Researcher: The target is the bacterial molybdopterin synthase sulfur carrier subunit.

Target sequence: MPNKLKIQYFALLREQRGLDEETVETKAATAEQLYEELVQKHGFGLPTSSLKVAVNDDFADWNAPLNDGDNVVFIPPVAGG

Starting binder sequence: SNISKGEADRLLDRAKELVKKGEGDDEILAILSRAMREAKDDDELAAHVEEHIRRNFGAMADLTVHIFRLYLRKFRQ

Modelled complex:
């Protein structure tokens, strides 16, 4: 069963996606798999090496498992680069 | 807390200048981490820090507040 996740975007990712947040259905098992799926769909330019990820308001590893109903935030650099 | 609201403002103004320059992400994060450590046991100071960021960081305010809150949550665990 795919998970239904809420994703929140900031800064360059918000600009590239065109949304502050969205709900997606996905079979991605980890934050990294989710981000790679979103890169394929939307063409995000930032690699995971330049980001941090938070799941349910806690910093998480990129291999952290995702569960139905999770809130996921991809955190780009504050300085913008 | 160990610092006043005015001292917190000066610390955050340094971060704001770095954000405006588009440089020094690691120094910005260090400043936010220090602001968190000063505010972790002082809800009034934490609220003041967030308000300062919202008023002064422009387009980066939402991201910056989010990071500050994540630091607070991690420390309180």
């Amino acid at each position: 069963m795919p998970n239904k996740l809420k994703i929140q975007y900031f800064a360059l990712l918000r600009e590239q996606r065109g949304l502050d947040e969205e709900t997606v259905e996905t079979k991605a098992a980890t934050a990294e798999q989710l981000y790679e799926e979103l890169v394929q769909k939307h063409g995000f330019g930032l690699p995971t090496s330049s980001l941090k990820v938070a799941v349910n308001d806690d910093f998480a590893d990129w291999n952290a498992p995702l569960n139905d109903g999770d809130n996921v935030v991809f955190i780009p650099p504050v300085a913008g680069g | 807390s160990n610092i006043s609201k005015g001292e917190a403002d000066r610390l955050l103004d340094r971060a704001k200048e770095l954000v405006k320059k588009g440089e020094g992400d690691d120094e910005i994060l260090a400043i936010l981490s220090r602001a968190m450590r000063e505010a972790k046991d002082d809800d009034e100071l934490a609220a003041h820090v967030e308000e300062h960021i919202r008023r002064n960081f422009g387009a980066m305010a939402d991201l910056t507040v989010h990071i500050f809150r994540l630091y607070l949550r991690k420390f309180r665990q």

Modeller: Every structure and binding outcome discussed here is a computational prediction, not a measurement.

Researcher: Is the binder mutant Asp62Ser with Leu63Ala beneficial, detrimental or neutral?

Modeller: Strongly detrimental, by prediction. In the starting binder's fourth helix, Asp62 rests against target Phe10 and forms a salt bridge with target Arg14, while Leu63 nestles among target Phe10, Pro76 and Val78. The mutant has no reliable binding pose. The shorter side chains probably sacrifice both charge pairing and hydrophobic packing, though their effects cannot be separated.

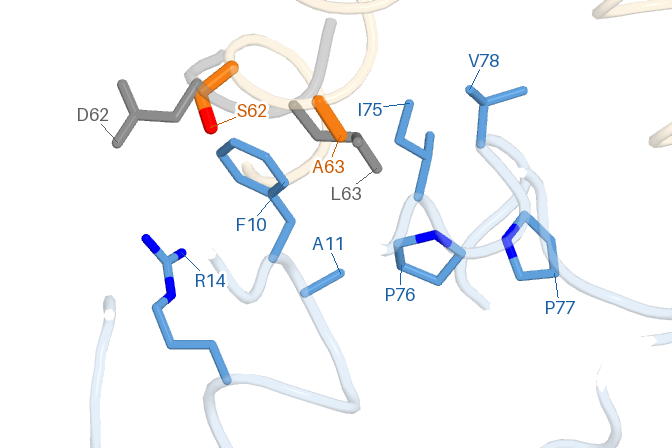
Asp62Ser and Leu63Ala, with old side chains gray and new ones orange, near target Phe10, Arg14, Pro76 and Val78 in blue. Each close-up shows one of several predicted models, with close polar atoms joined by dashes; the description keeps to bonds found in a majority of the models.

Researcher: How does Leu63Tyr with Thr64Phe look for binding?

Modeller: Poor; predicted binding deteriorates sharply from the start. Binder Leu63 already fits against the target, and neighbouring Thr64 grazes target Val78. With aromatic rings at both positions, the binder cannot be placed with confidence, perhaps because they crowd the interface.

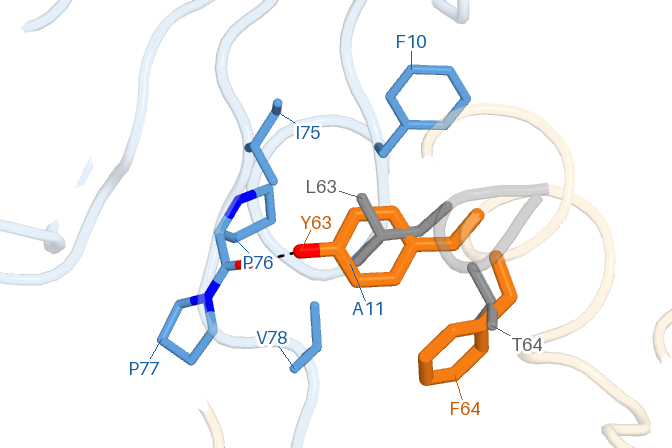
Leu63Tyr and Thr64Phe near target Phe10, Pro76 and Val78.

Researcher: What would you expect from Asp25Asn?

Modeller: Expect stronger binding, probably, so this becomes the current lead. In the binder's second helix, Asn25 keeps the aspartate's contact with target Pro77 and its hydrogen bonds to the backbone of target Val78 and Ala79, although packing against Ala79 goes. A neutral amide may suit this uncharged stretch because it sheds water more easily than a carboxylate.

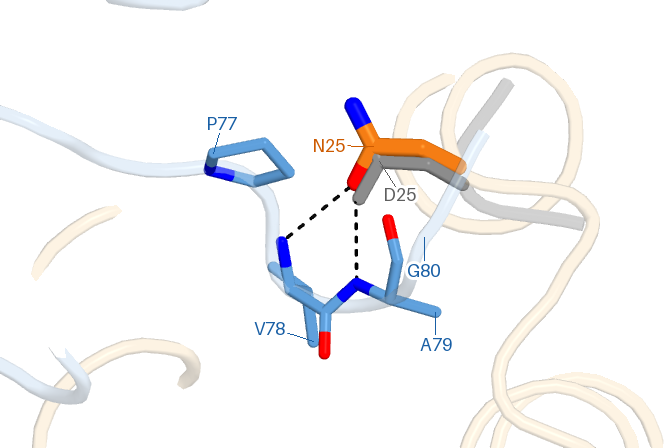
Asp25Asn beside target Pro77, Val78, Ala79 and Gly80.

Researcher: Is Lys74Met a gain or a loss against that lead?

Modeller: Seemingly a loss in predicted binding. Binder Lys74, in the fourth helix, has no consistent target contact, whereas methionine reaches target Phe59. That added contact does not explain the decline.

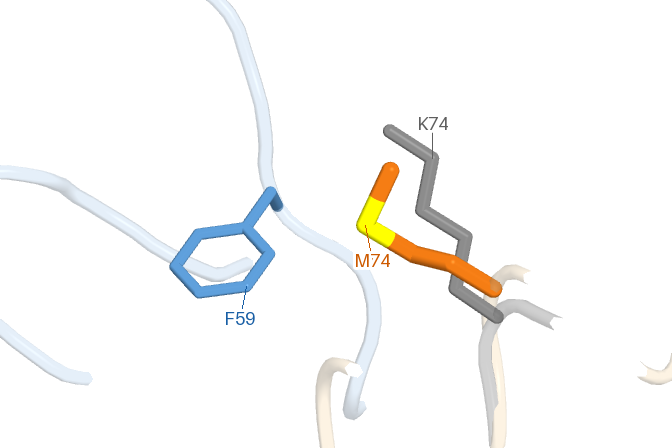
Lys74Met beside target Phe59.

Researcher: Choose a label for Met36Gly with Arg73Lys: beneficial, detrimental or neutral.

Modeller: Beneficial, by a large predicted margin, and both join Asp25Asn in the current lead. Binder position 36, in the second helix, makes no lasting target contact either way. In the fourth helix, Arg73 only leans on target Asp57; Lys73 keeps that contact, hydrogen-bonds to the backbone of target Asn56 and forms a salt bridge with target Asp58. Binder Leu29 also gains contact with target Lys52. Lysine may fit this acidic loop better, but neither mutation can take the credit alone.

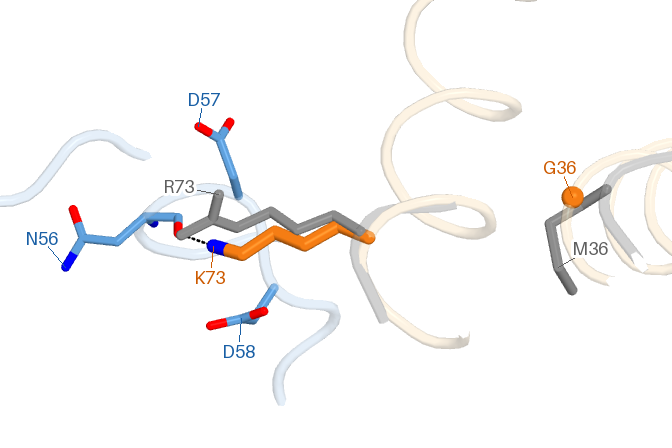
Arg73Lys and Met36Gly, shown with target Asn56, Asp57 and Asp58.

Researcher: How does Thr64Asp with Lys73Arg look?

Modeller: Poor; modelled binding falls far below the current lead, with no dependable pose. Binder position 73 gives up the lysine that engages the acidic loop, and position 64 acquires a charge beside hydrophobic target Val78. Earlier designs dock with Arg73, which casts suspicion on Asp64 without isolating it.

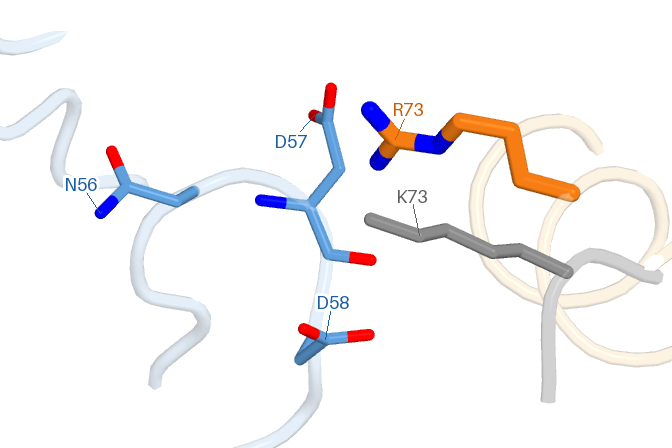
Lys73Arg laid onto the current lead's pose, near target Asn56, Asp57 and Asp58.

Researcher: What would you expect if the binder carried Glu44Ser and Lys73His?

Modeller: Expect roughly unchanged binding, so the lead stays. Binder position 44, in the third helix, does not engage the target with either residue. His73 still touches target Asp57, loses the hydrogen bond to target Asn56 and replaces the salt bridge to target Asp58 with a hydrogen bond. A polar link to Asp58 may therefore serve without a full positive charge.

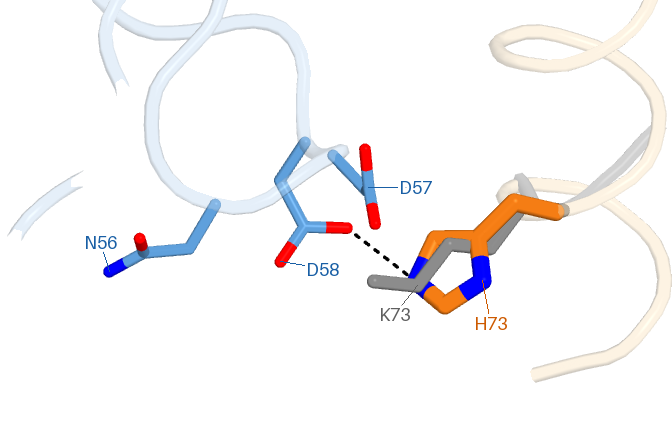
Lys73His near target Asn56, Asp57 and Asp58.

Researcher: In your view, is Gly6Ser a gain or a loss?

Modeller: Seemingly neither; the prediction is a wash, and it is not kept. Neither residue at this site in the binder's first helix holds a target contact. A hydrogen bond appears between binder Gln77 and target Asp58, without evident benefit.

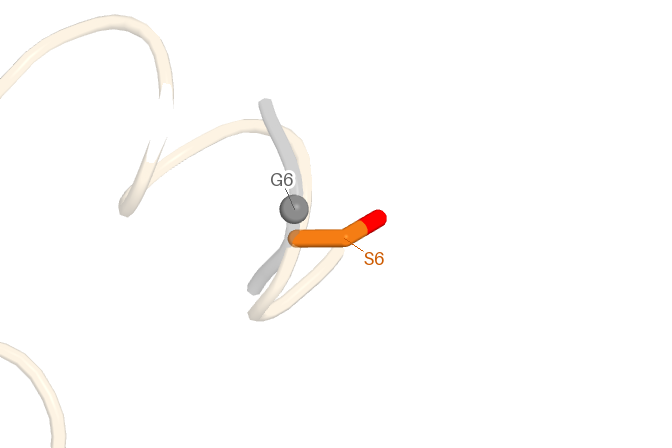
Gly6Ser, with no target residue close enough to draw.

Researcher: Which label fits Asn25Leu with Tyr71Trp: beneficial, detrimental or neutral?

Modeller: Detrimental, with a large predicted loss. Binder Leu25 lies against target Pro77 and Val78, but its side chain cannot make asparagine's hydrogen bond to the Val78 backbone. In the fourth helix, Trp71 meets target Phe59 as tyrosine does. Binder Val19 gains contact with target Val78, while binder Gly22 loses its backbone hydrogen bond with target Gly80, and binder Lys73 trades target Asn56 and Asp58 for a salt bridge to Asp57. The lost polar contacts plausibly matter, but either mutation could be responsible.

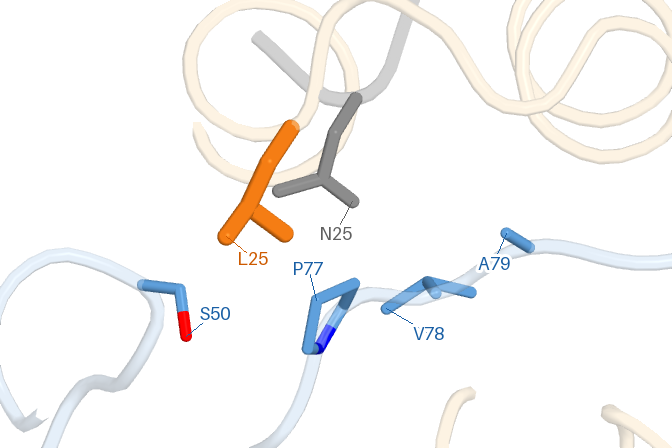
Asn25Leu near target Ser50, Pro77, Val78 and Ala79.

Researcher: How does Leu70Phe look for binding?

Modeller: Poor; computed binding deteriorates greatly. Binder Leu70, in the fourth helix, sits against target Ala54, Asp57 and Phe59. Phenylalanine keeps these and also reaches target Val73 and Ile75, yet binder Lys73 again gives up target Asn56 and Asp58 to pair with Asp57. The larger ring may disturb the neighbouring polar contacts more than its extra packing repays.

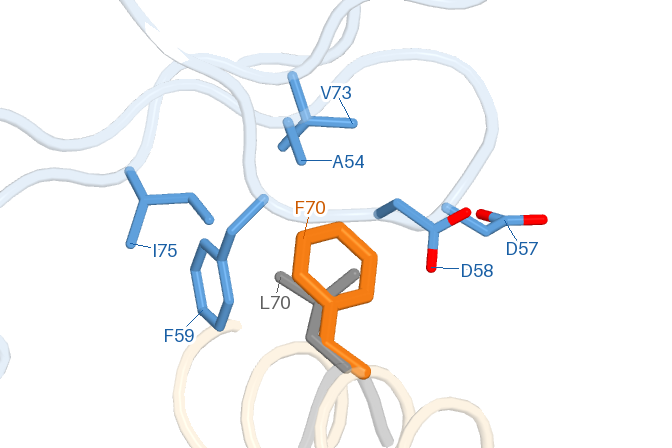
Leu70Phe among target Ala54, Asp57, Phe59, Val73 and Ile75.

Researcher: What should I expect from Met60Leu with His66Asp?

Modeller: Expect much weaker binding, likely. Both sit in the binder's fourth helix. Leu60 keeps target Val78 but loses Ala11, and Asp66 keeps target Phe10 but loses Val73. Asp66 also pairs with target Arg14, while binder Asp62 loses both that salt bridge and its Phe10 contact. Elsewhere, binder Asp26 pairs with target Lys52, binder Leu63 reaches target Ala11, and binder Leu70 exchanges target Ala54 for Ile75. The new charge pairs seem to come at the expense of a better arrangement, with neither mutation singled out.

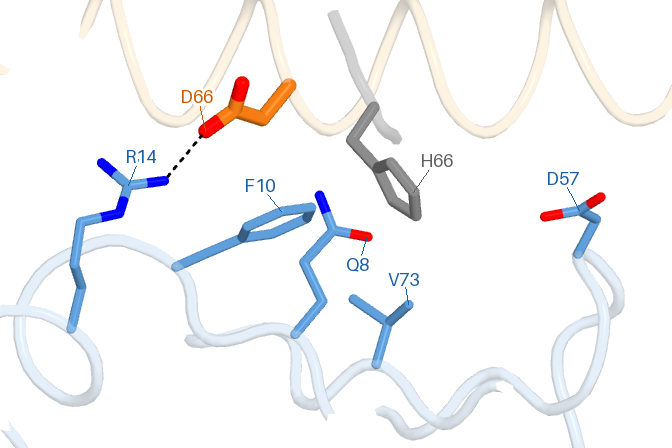
His66Asp near target Gln8, Phe10, Arg14 and Val73.

Researcher: Is Asp62Glu with Leu70Glu a gain or a loss?

Modeller: Seemingly a heavy loss, with no convincing complex predicted. Binder Glu62 retains the charge that pairs with target Arg14, on a longer side chain. Binder Glu70 would put a carboxylate against target Ala54, Phe59 and acidic Asp57. Burial and repulsion there are the likelier problem, though both mutations may contribute.

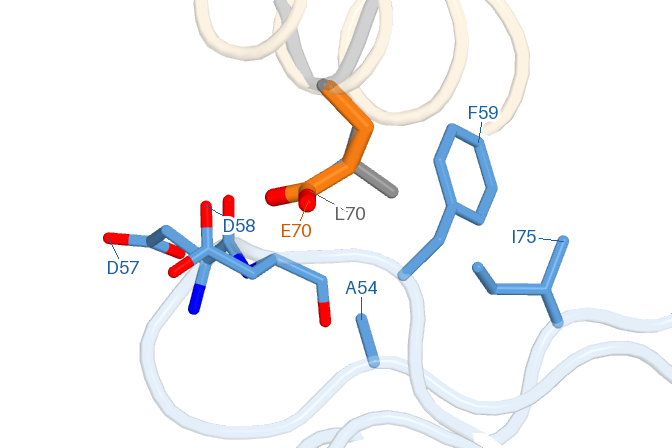
Leu70Glu laid onto the current lead's pose, near target Ala54, Asp57 and Phe59.

Researcher: Would you call Ile67Lys beneficial, detrimental or neutral?

Modeller: Severely detrimental in the prediction. Binder Ile67, in the fourth helix, rests on target Ile75, and lysine here is enough to leave the pose uncertain. This hydrophobic contact probably cannot accommodate a charge.

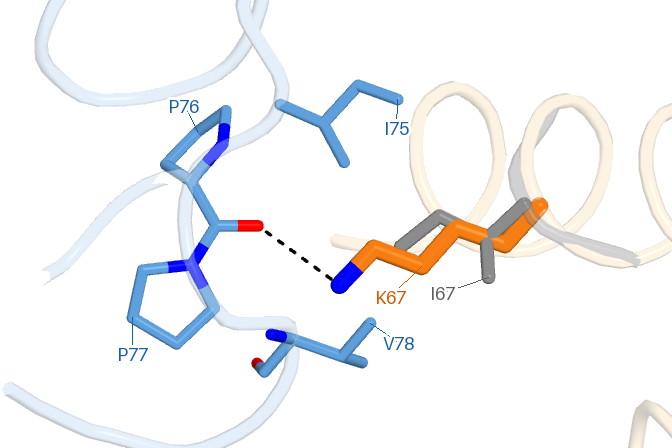
Ile67Lys near target Ile75, Pro76, Pro77 and Val78.

Researcher: How does Ile28Lys look?

Modeller: Poor; predicted binding deteriorates. In the binder's second helix, lysine replaces isoleucine's packing against target Val78 with a hydrogen bond to its backbone. Binder Val19 gains contact with target Val78 and Ala79, and binder Met60 with Ala79, but the bond between binder Gly22 and target Gly80 disappears. Nonpolar contact appears to suit position 28 better.

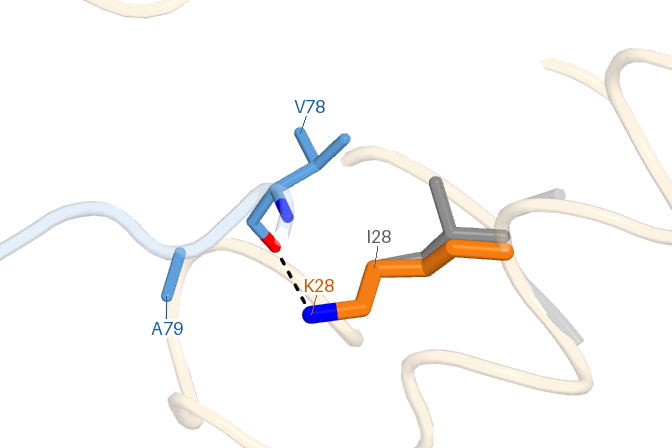
Ile28Lys beside target Val78 and Ala79.

Researcher: What would you expect with Leu18Met?

Modeller: Expect about the same binding, so leucine stays. Either residue, in the binder's first helix, only brushes target Ala79. Binder Gln77 again picks up a hydrogen bond to target Asp58.

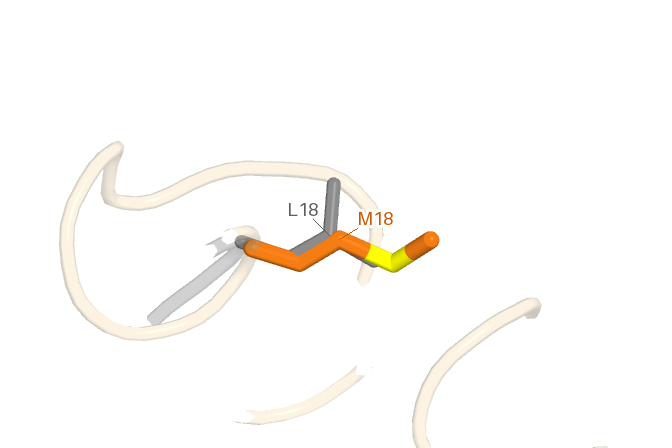
Leu18Met, with no target residue near enough to show.

Researcher: Does Gly22Met with Leu70Phe come out as a gain or a loss?

Modeller: A large predicted loss, with no trustworthy pose. In the current lead, Gly22 lies in a binder loop and bonds backbone to backbone with target Gly80. Leu70Phe is already very unfavorable alone but still docks, so replacing the flexible glycine may do further harm.

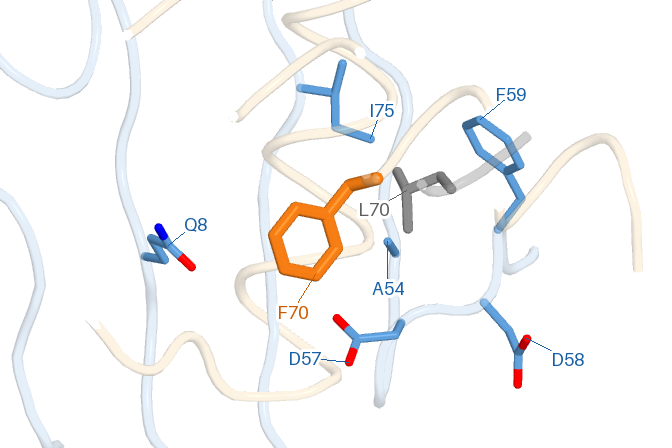
Leu70Phe laid onto the current lead's pose, near target Ala54, Asp57, Phe59 and Ile75.

Researcher: Choose one label for Leu29Asn: beneficial, detrimental or neutral.

Modeller: Neutral, as modelled, and not carried forward. This second-helix position goes from resting on target Lys52 to skimming it. Meanwhile binder Gly24 gains a backbone hydrogen bond with target Gly80, binder Leu70 reaches target Ile75, and binder Gln77 bonds to target Asp58. These may compensate, or the Lys52 contact may matter little.

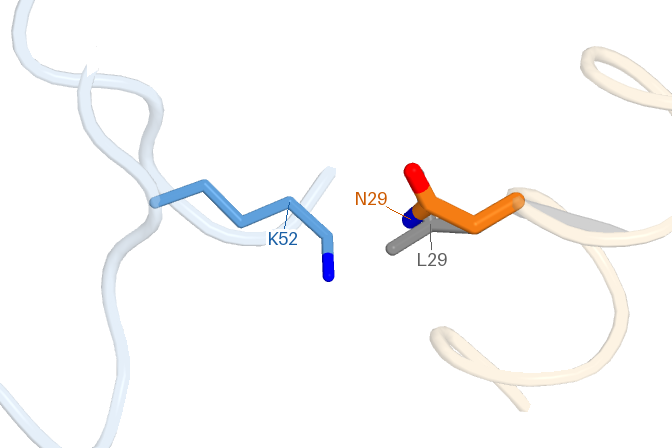
Leu29Asn beside target Lys52.

Researcher: How does Val19Thr look for binding?

Modeller: Unremarkable, with predicted binding about unchanged, so valine remains. From the binder's first helix, both residues make only glancing contact with target Val78 and Ala79, which may be why a similarly shaped polar side chain is tolerated.

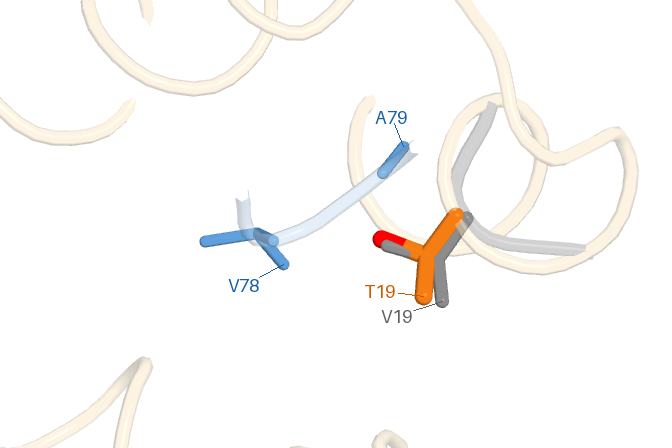
Val19Thr near target Val78 and Ala79.

Researcher: What would you expect from Glu23Thr?

Modeller: Expect roughly unchanged binding, and the lead stands. This binder loop position stays at the fringe of target Ala79 and Gly80. The hydrogen bond from binder Gln77 to target Asp58 reappears, again without a clear gain.

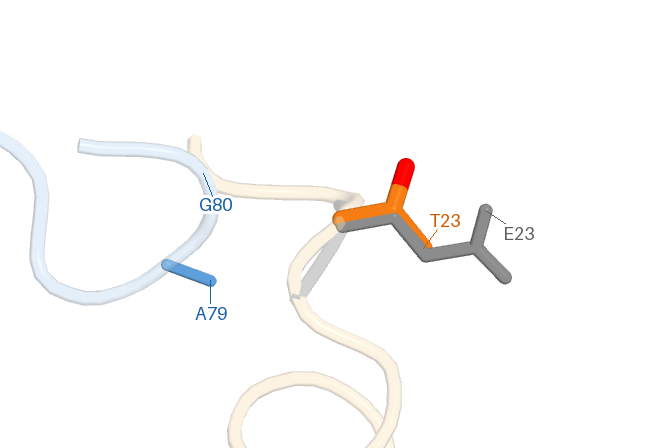
Glu23Thr near target Ala79 and Gly80.

Researcher: Which design is best overall?

Modeller: The one carrying Asp25Asn, Met36Gly and Arg73Lys. It is predicted to bind far better than the start, with a confidently modelled interface.

Final binder sequence: SNISKGEADRLLDRAKELVKKGEGNDEILAILSRAGREAKDDDELAAHVEEHIRRNFGAMADLTVHIFRLYLKKFRQ

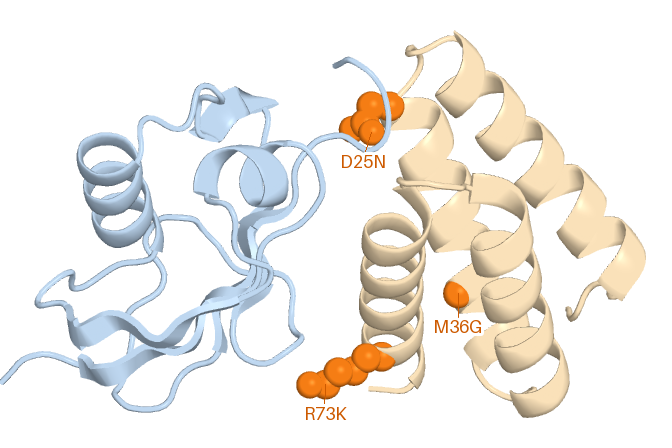
The whole final complex, with the target pale blue, the binder pale orange and the side chains that differ from the start as orange spheres.

Researcher: What does this target want from a binder?

Modeller: The predictions favor a closely fitted, largely hydrophobic face on the binder's fourth helix. Binder Met60 and Leu63 cover the patch formed by target Phe10, Ala11, Pro76 and Val78, binder Ile67 meets target Ile75, and binder Leu70 and Tyr71 meet target Phe59. Single mutations support aliphatic side chains at 67 and 70; evidence for the others comes from paired changes.

Around that face, they favor binder Asp62 pairing with target Arg14, binder His66 against target Phe10 and Val73, and a residue at binder position 73 that reaches target Asp58, whether lysine or apparently histidine. Along the target's tail, they favor a neutral hydrogen-bonding side chain at binder position 25, a nonpolar one at 28 and probably glycine at 22. Binder positions 6, 18, 19, 23, 29 and 44 tolerate the substitutions tried.

The predictions argue against charges at the hydrophobic contacts, an aromatic ring at binder position 70 and, less certainly, shrinking or enlarging binder Leu63. Extra contacts alone are a poor guide, since several mutants gain them while predicted binding falls.